The target was a bacterial acyl dehydratase.

Target sequence: MIDTEDNFDTLEIGMTASYSQTITDADIKSFAEISGDNNPVHIDDEFAADSQFGRRIAHGLLSSSFFSALFGTKIPGPGCVYVSQSLKFLRPIYLDDTVNASVTIKRIDKQKRRIFFNTVCTVKDKIMILGKAELYLPKKLTGGKKQDNYN

Starting binder sequence: MSEYATPEQVAALRIILAQLIVVRKRFREKGDSEEDEKKLQALLDNMYNVLKDDELEILKDLFAAGTIKAKQLATFLVDETKEALKKQ

Computed backbone of the complex, before any changes:
Amino acid sequence: MIDTEDNFDTLEIGMTASYSQTITDADIKSFAEISGDNNPVHIDDEFAADSQFGRRIAHGLLSSSFFSALFGTKIPGPGCVYVSQSLKFLRPIYLDDTVNASVTIKRIDKQKRRIFFNTVCTVKDKIMILGKAELYLPKKLTGGKKQDNYN
Amino acid sequence: MSEYATPEQVAALRIILAQLIVVRKRFREKGDSEEDEKKLQALLDNMYNVLKDDELEILKDLFAAGTIKAKQLATFLVDETKEALKKQ
């Protein structure tokens, strides 16, 4: 996809992007390894079976990481910078659940070039994660490059 | 607003819950309709006016934008209202 100088002026309130992924055993183990989060409720079948969840659950932040993918590749798009985020984990996401993550522009601050999102993860008819995020999309600058004598 | 609901808020939530259950049933049996979606939106607005929870504000915006569907919202609101009333 061809990127313009920046996409800020194309952003509109209500604009939405989505991503779906089935959470596999390999996904959970990879996230545990990278994050260091080896809470047995995620990785140990016997421990999880005895827990309030009854089965292994995905890390809430694993599922929430899909919001980051949406921000960086779809809206606001490449070059955006996380400013802040809040998340509420309302229902557990289980091993083998298919998670839909969506981000929707709630507000745009044109002077500060900040974009405020509502975020949601769902599994089928259930809402699992709700939140807000604030992103910044820097202007592309032509300064700092030497173009005086281009041959 | 889960731990300190007034008797008036409890009464309002009970009325809202009854109407949410009817609307959720309609979505399950008949699918989406503009009339039932308008009713669902009004119930969400009323619930927000009672509770003022950040979650409900997020849901209002997401539903208005089409990010979440009426059946997803109705299912969530029934469950959350039941939980809120259970704590009373």
């Amino acid at each position: 996809m061809i990127d313009t100088e920046d996409n800020f002026d194309t952003l509109e309130i209500g604009m939405t992007a989505s991503y779906s992924q089935t959470i596999t055993d390999a996904d959970i183990k990879s996230f545990a390894e990278i994050s260091g989060d080896n809470n047995p409720v995620h990785i140990d079948d016997e421990f999880a079976a005895d827990s309030q969840f009854g089965r292994r659950i995905a890390h809430g932040l694993l599922s929430s990481s899909f919001f980051s993918a949406l921000f960086g590749t779809k809206i606001p798009g490449p070059g955006c910078v996380y400013v802040s985020q809040s998340l509420k984990f309302l229902r557990p996401i289980y091993l083998d659940d298919t998670v839909n993550a969506s981000v929707t522009i709630k507000r745009i601050d044109k002077q500060k070039r900040r974009i405020f999102f509502n975020t949601v993860c769902t599994v089928k008819d259930k809402i699992m994660i709700l939140g807000k995020a604030e992103l910044y999309l820097p202007k592309k600058l032509t300064g700092g490059k030497k173009q005086d004598n281009y041959n | 607003m889960s731990e300190y609901a007034t008797p008036e808020q409890v009464a309002a939530l009970r009325i809202i819950l009854a109407q949410l259950i009817v609307v959720r049933k309609r979505f399950r049996e008949k699918g989406d309709s503009e009339e039932d979606e308008k009713k669902l939106q009004a119930l969400l607005d009323n619930m927000y006016n009672v509770l003022k929870d950040d979650e409900l504000e997020i849901l209002k915006d997401l539903f208005a934008a089409g990010t979440i569907k009426a059946k997803q919202l109705a299912t969530f609101l029934v469950d959350e209202t039941k939980e809120a009333l259970k704590k009373q």

All structures and binding effects described here came from computation, not from experiment.

The first step applied I58->Q/D61->Y/Q72->E to the starting binder, the initial baseline. I58 had rested against target N118, G131 and K132, D61 had bonded to target K106 and N118, and Q72 had hydrogen-bonded to the target's K124 backbone. The combination was predicted to impair binding. Q58 found the target's G131 backbone, but Y61 merely leaned on K106 and E72 lost its hydrogen bond. The missing polar links probably outweighed the new one.

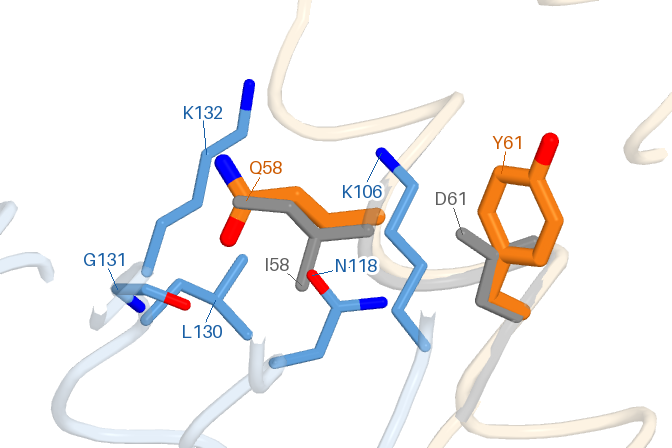
I58->Q and D61->Y near target K106, N118, G131 and K132, with old side chains in gray, new ones in orange and target residues in blue. Only one of the repeated predictions is pictured each time, with dashes for its possible hydrogen bonds; a bond that most other predictions lack is treated as absent in the text.

Step 2 was E55->D/T67->L/I68->R. E55 had formed a salt bridge with target K88, while in the binder's loop T67 had hydrogen-bonded to target T16 and T104 and I68 had covered target V120. These mutations were expected to hurt badly, and no reliable bound structure emerged. Removing a hydroxyl and placing a charge against valine were both plausible causes.

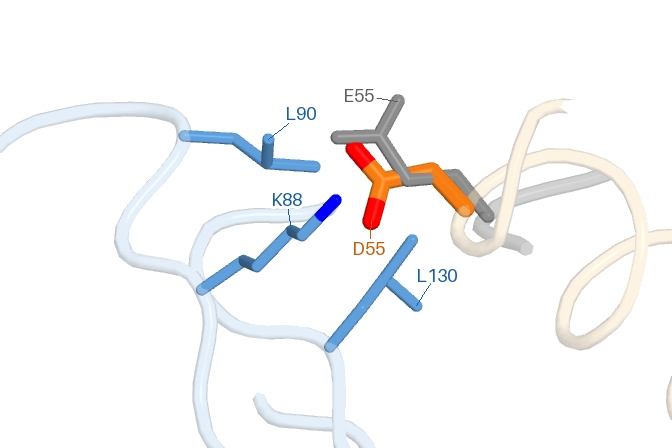
E55->D near target K88, L90 and L130.

Step 3, T67->S/T75->I/F76->D, changed the same loop threonine and two residues of helix 4. T75 had grazed target D125, and F76 had lain against target L90, R91 and I127. Binding was predicted to be severely impaired, with the binder's placement left uncertain. Serine kept a hydroxyl, so the likelier problem was aspartate on a largely hydrophobic patch.

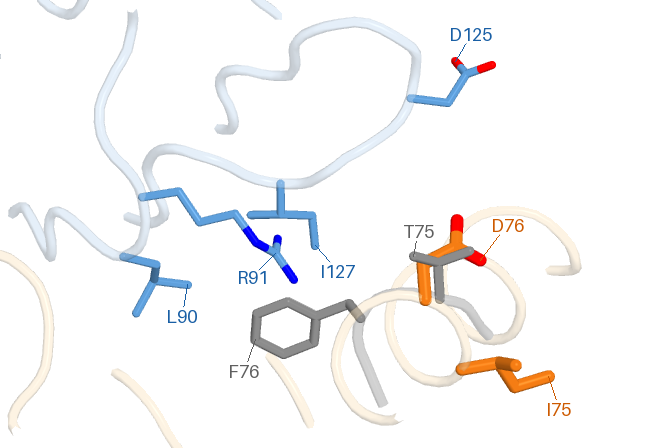
F76->D and T75->I near target L90, R91, D125 and I127.

In step 4, D61->W/Q72->E/E80->Q altered the partners of target K106 and N118, the K124 backbone, and R91, respectively. The set was expected to hurt. W61 lay against target K106 without a salt bridge, Q80 lost steady contact, and E72 sat near target D125, where the like charges may have repelled.

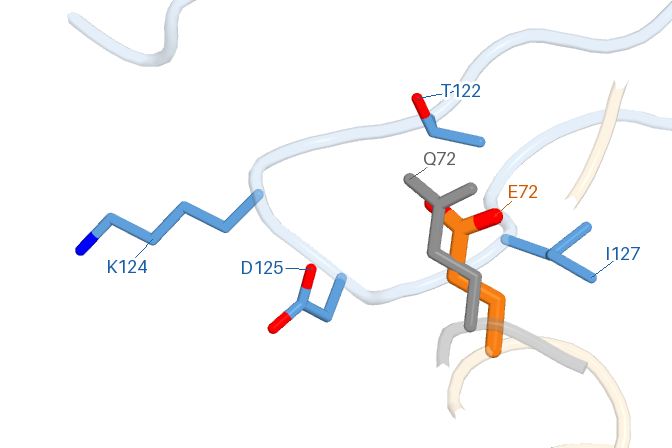
Q72->E near target T122, K124, D125 and I127.

Step 5 combined E55->A/D61->E/F76->L, at the two acids paired with target K88 and K106 and the ring on target L90, R91 and I127. A large impairment of binding was predicted. E61 preserved both polar bonds, but A55 could form no salt bridge and L76 reached only L90 and I127. The smaller side chains at 55 and 76 were therefore the stronger suspects.

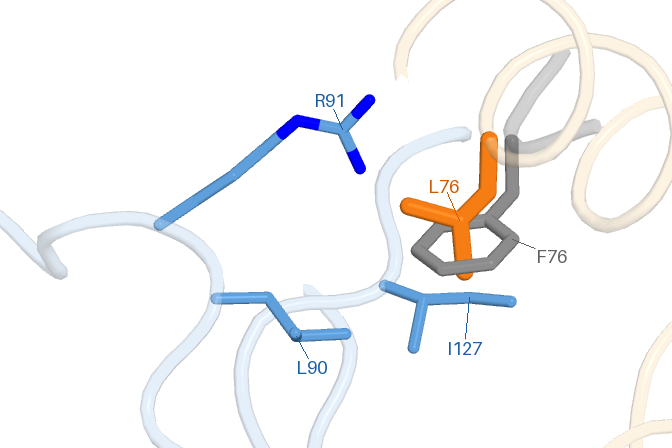
F76->L near target L90, R91 and I127.

Step 6 introduced E55->I/A65->Q/Q72->Y. Alongside the partners of target K88 and K124, it changed A65, which had only brushed target T104. It was predicted to impair binding. I55 met target K88 and L90, Q65 met T104, and Y72 lay on D125. This added packing apparently did not repay the polar bonds lost at binder positions 55, 67, 71 and 72.

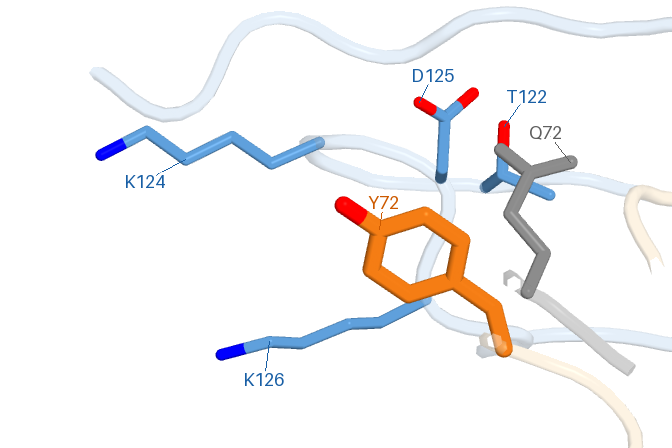
Q72->Y near target T122, K124, D125 and K126.

In step 7, E57->R/L62->A replaced an acid at the fringe of target K106 and a leucine seated on target N118 and V120. The pair was expected to hurt greatly and gave no dependable complex. Alanine probably left a gap in the interface, although arginine near a target lysine could also have contributed.

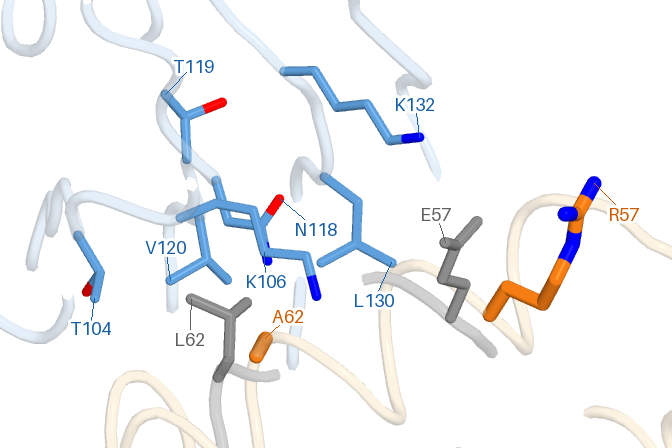
L62->A and E57->R near target K106, N118, V120 and L130.

Step 8, L59->I/E80->V, changed the residues contacting target L130 and R91. Predicted binding was essentially unchanged, and the baseline was retained. I59 still reached L130, whereas V80 made no steady contact, suggesting that the salt bridge from binder E80 was dispensable.

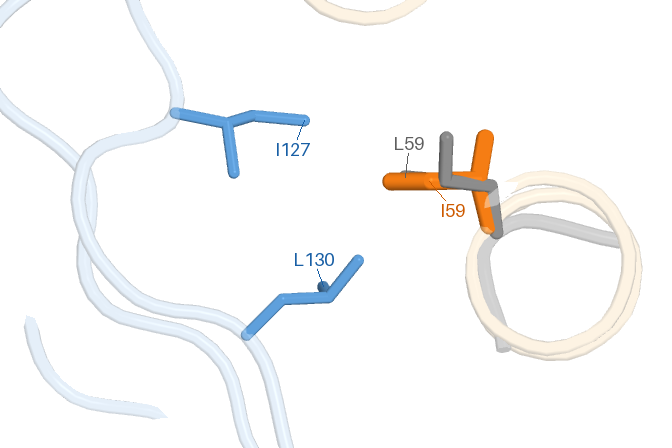
L59->I near target I127 and L130.

Step 9 made L62->R/T75->D, at the leucine on target N118 and V120 and the threonine just short of target D125. The mutations were predicted to impair binding sharply, and no trustworthy pose was found. Either could have been responsible, since one put a charge into a packed site and the other put an acid near an acid.

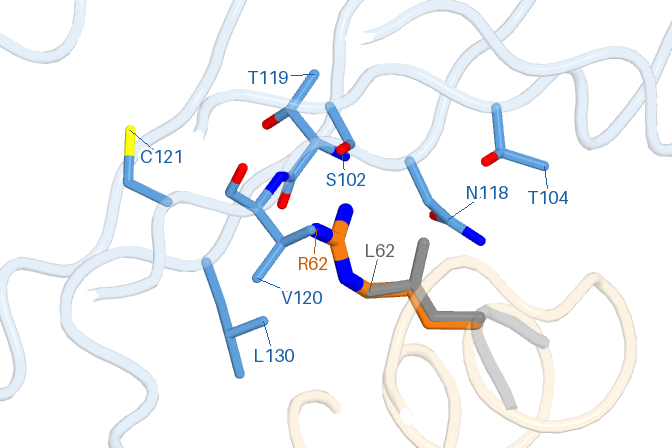
L62->R, with the variant laid onto the earlier design's pose, near target T104, N118, V120 and L130.

Step 10 was E57->Y/Q72->N. E57 had scarcely reached target K106, and Q72 had bonded to the target's K124 backbone. The change was expected to hurt substantially. Y57 made no steady contact, and the shorter N72 bonded to the backbone of target D125 instead. Binder K71 lost D125 and binder T67 lost target T16, so a shift in how the binder sat may have been the cost.

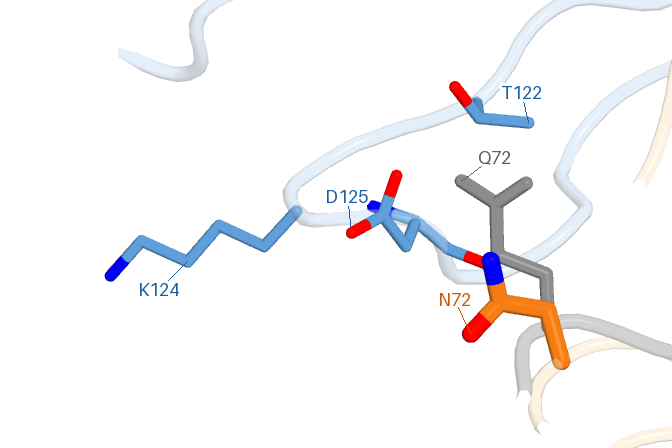
Q72->N near target T122, K124 and D125.

Step 11 tested D54->E/D61->E/K71->I. D54 had lacked a steady partner, D61 had bonded to target K106 and N118, and K71 had formed a salt bridge with target D125. This variant was predicted to improve binding and became the baseline. E54 reached a salt bridge with target K132, E61 kept its bonds and added packing against K106, and I71 rested on D125. Binder Q72 also gained contact with target T122. The longer acids may have fitted the lysines better, but no single mutation could be credited.

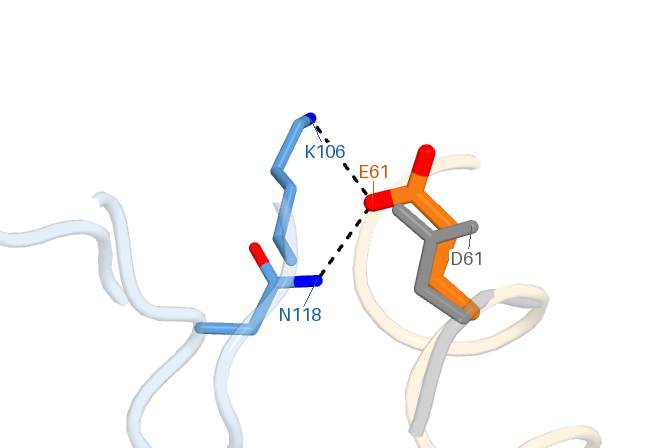
D61->E near target K106 and N118.

In step 12, L62->Q/I71->Y/F76->E replaced three hydrophobic residues that had touched target N118 and V120, D125, and L90 and I127, respectively. Predicted binding was heavily impaired, and the pose could not be established. Polar side chains at 62 and 76 probably suited their nonpolar partners poorly.

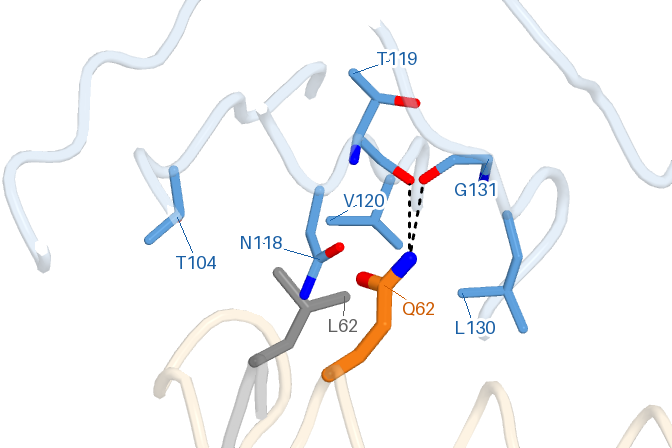
L62->Q near target T104, N118, V120 and L130.

Step 13, L73->V/A84->L, lay in helix 4, where L73 had skimmed target I127 and A84 had made no steady target contact. The pair was expected to help and was carried into the baseline. Neither new residue held the target, and binder E55 lost its salt bridge with target K88, so the contacts did not explain the gain.

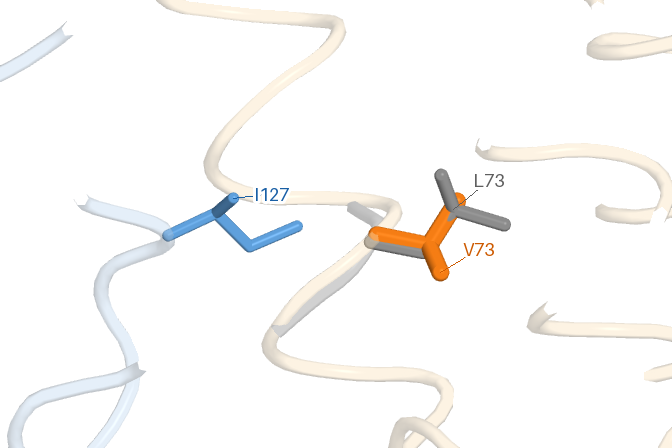
L73->V near target I127.

Step 14 applied E55->L/I58->P/T67->M. E55 had rested on target K88, I58 on N118, G131 and K132, and T67 had bonded to T16 and T104. These mutations were predicted to impair binding greatly. L55 and M67 spread over more of the target, but the loop's hydrogen bonds vanished, P58 hardly reached N118, and binder E54 lost target K132. Proline may also have distorted helix 3.

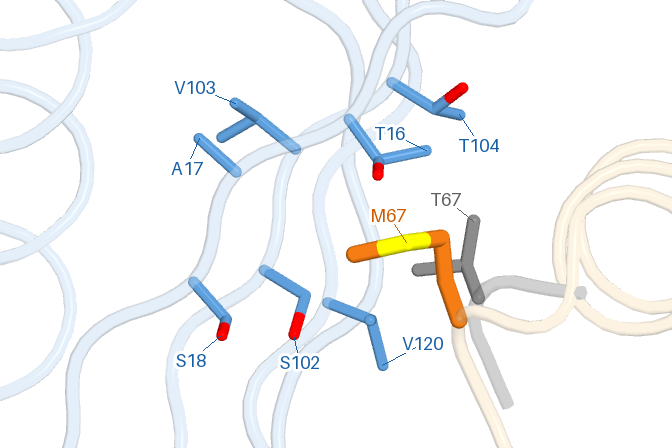
T67->M near target T16, S102, T104 and V120.

Step 15, E54->D/T67->I, changed the acid paired with target K132 and the hydroxyl bonded to target T16 and T104. It was expected to hurt considerably. D54 only grazed K132, and I67 touched T16 without hydrogen bonding. Because isoleucine is branched like threonine, the missing hydroxyl seemed an important difference.

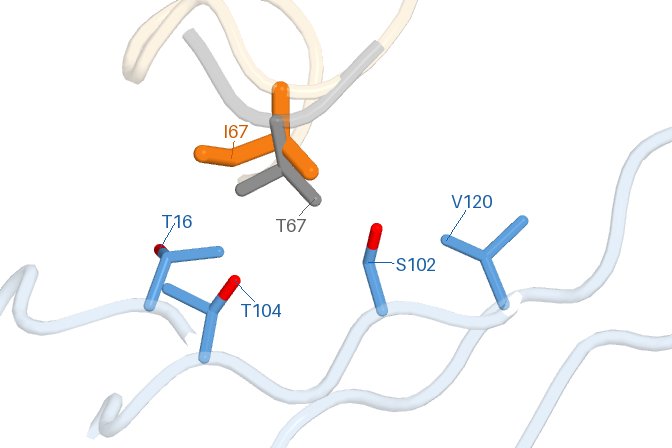
T67->I near target T16, S102, T104 and V120.

Step 16 made L20->V/I21->K in helix 1, where neither residue had steadily touched the target. No appreciable change in binding was predicted, and the mutations were not kept. Both new side chains stayed clear of the target, which probably explained their neutrality.

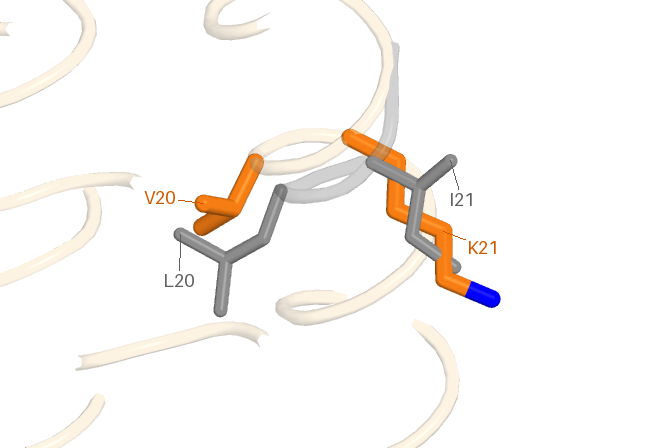
L20->V and I21->K, with no target residue close enough to be drawn.

In step 17, E54->V/E57->M replaced the salt-bridge partner of target K132 and an acid at the edge of target K106 and K132. The pair was expected neither to help nor to hurt, leaving the baseline in place. V54 barely reached K132, M57 had no steady partner, and binder D79 lost its bridge to target R91. These bridges thus appeared optional, which pointed to T67->I as the main cost in step 15.

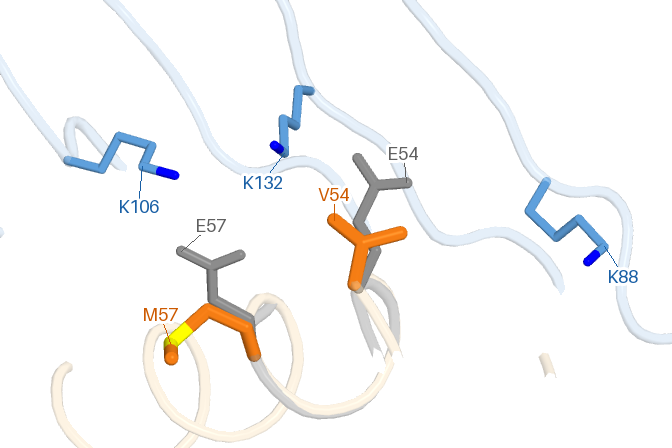
E54->V and E57->M near target K88, K106 and K132.

Step 18 was E55->T/I68->V/Q72->E. E55 had touched target K88 and I68 target V120, while Q72 had contacted target T122 and D125 and bonded to the K124 backbone. Binding was predicted to be impaired. T55 and V68 kept their partners, but E72 lay against target D125, K126 and I127 without the backbone bond, and binder T67 lost its bond to target T16. Glutamate lacks glutamine's amide donor, which may explain its presence in three unfavorable variants.

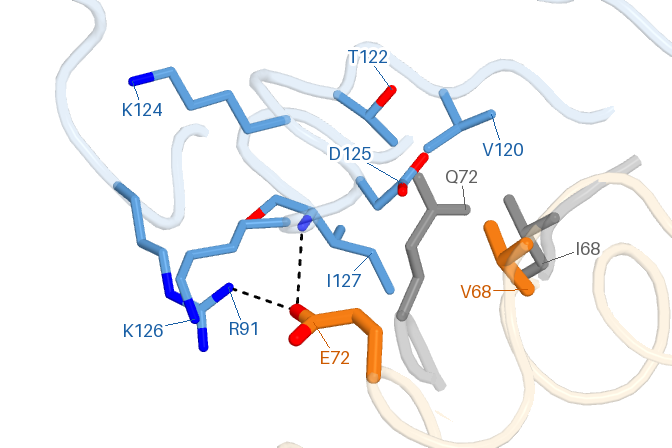
Q72->E and I68->V near target V120, T122, K124, D125 and I127.

The best design was the baseline from step 13, carrying D54->E/D61->E/K71->I/L73->V/A84->L. It was predicted to bind better than the starting binder, with a confidently modelled interface.

Final binder sequence: MSEYATPEQVAALRIILAQLIVVRKRFREKGDSEEDEKKLQALLDNMYNVLKDEELEILKELFAAGTIKAIQVATFLVDETKELLKKQ

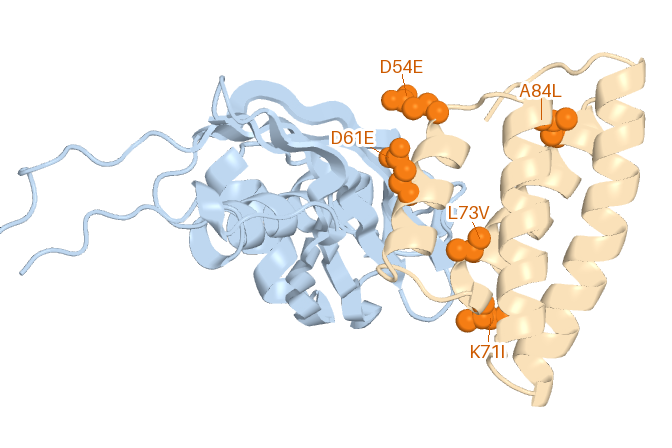
The final complex, with the target in pale blue, the binder in pale orange and side chains that differ from the start as orange spheres.

Overall, the predictions favored a binder that laid helices 3 and 4 and their connecting loop across the target's strands, although mutations always came in groups and each position's role was inferred. The hydrophobic contacts came from binder I58 on target N118, G131 and K132, L62 and I68 around target V120, and the aromatic F76 on target L90 and I127. The favored polar anchors were threonine at 67 for target T16 and T104, glutamine at 72 for the target's K124 backbone, and an acid at 61, glutamate in the best design, for target K106 and N118. Salt bridges from binder positions 54, 55, 71, 79 and 80 could be lost without a predicted penalty in some variants, although every replacement of E55 came in a variant that fared worse. The predictions argued against smaller or polar residues at 62 and 76, any replacement tried at 67 or 72, aromatic residues at 61, proline in helix 3, and new acids close to target D125.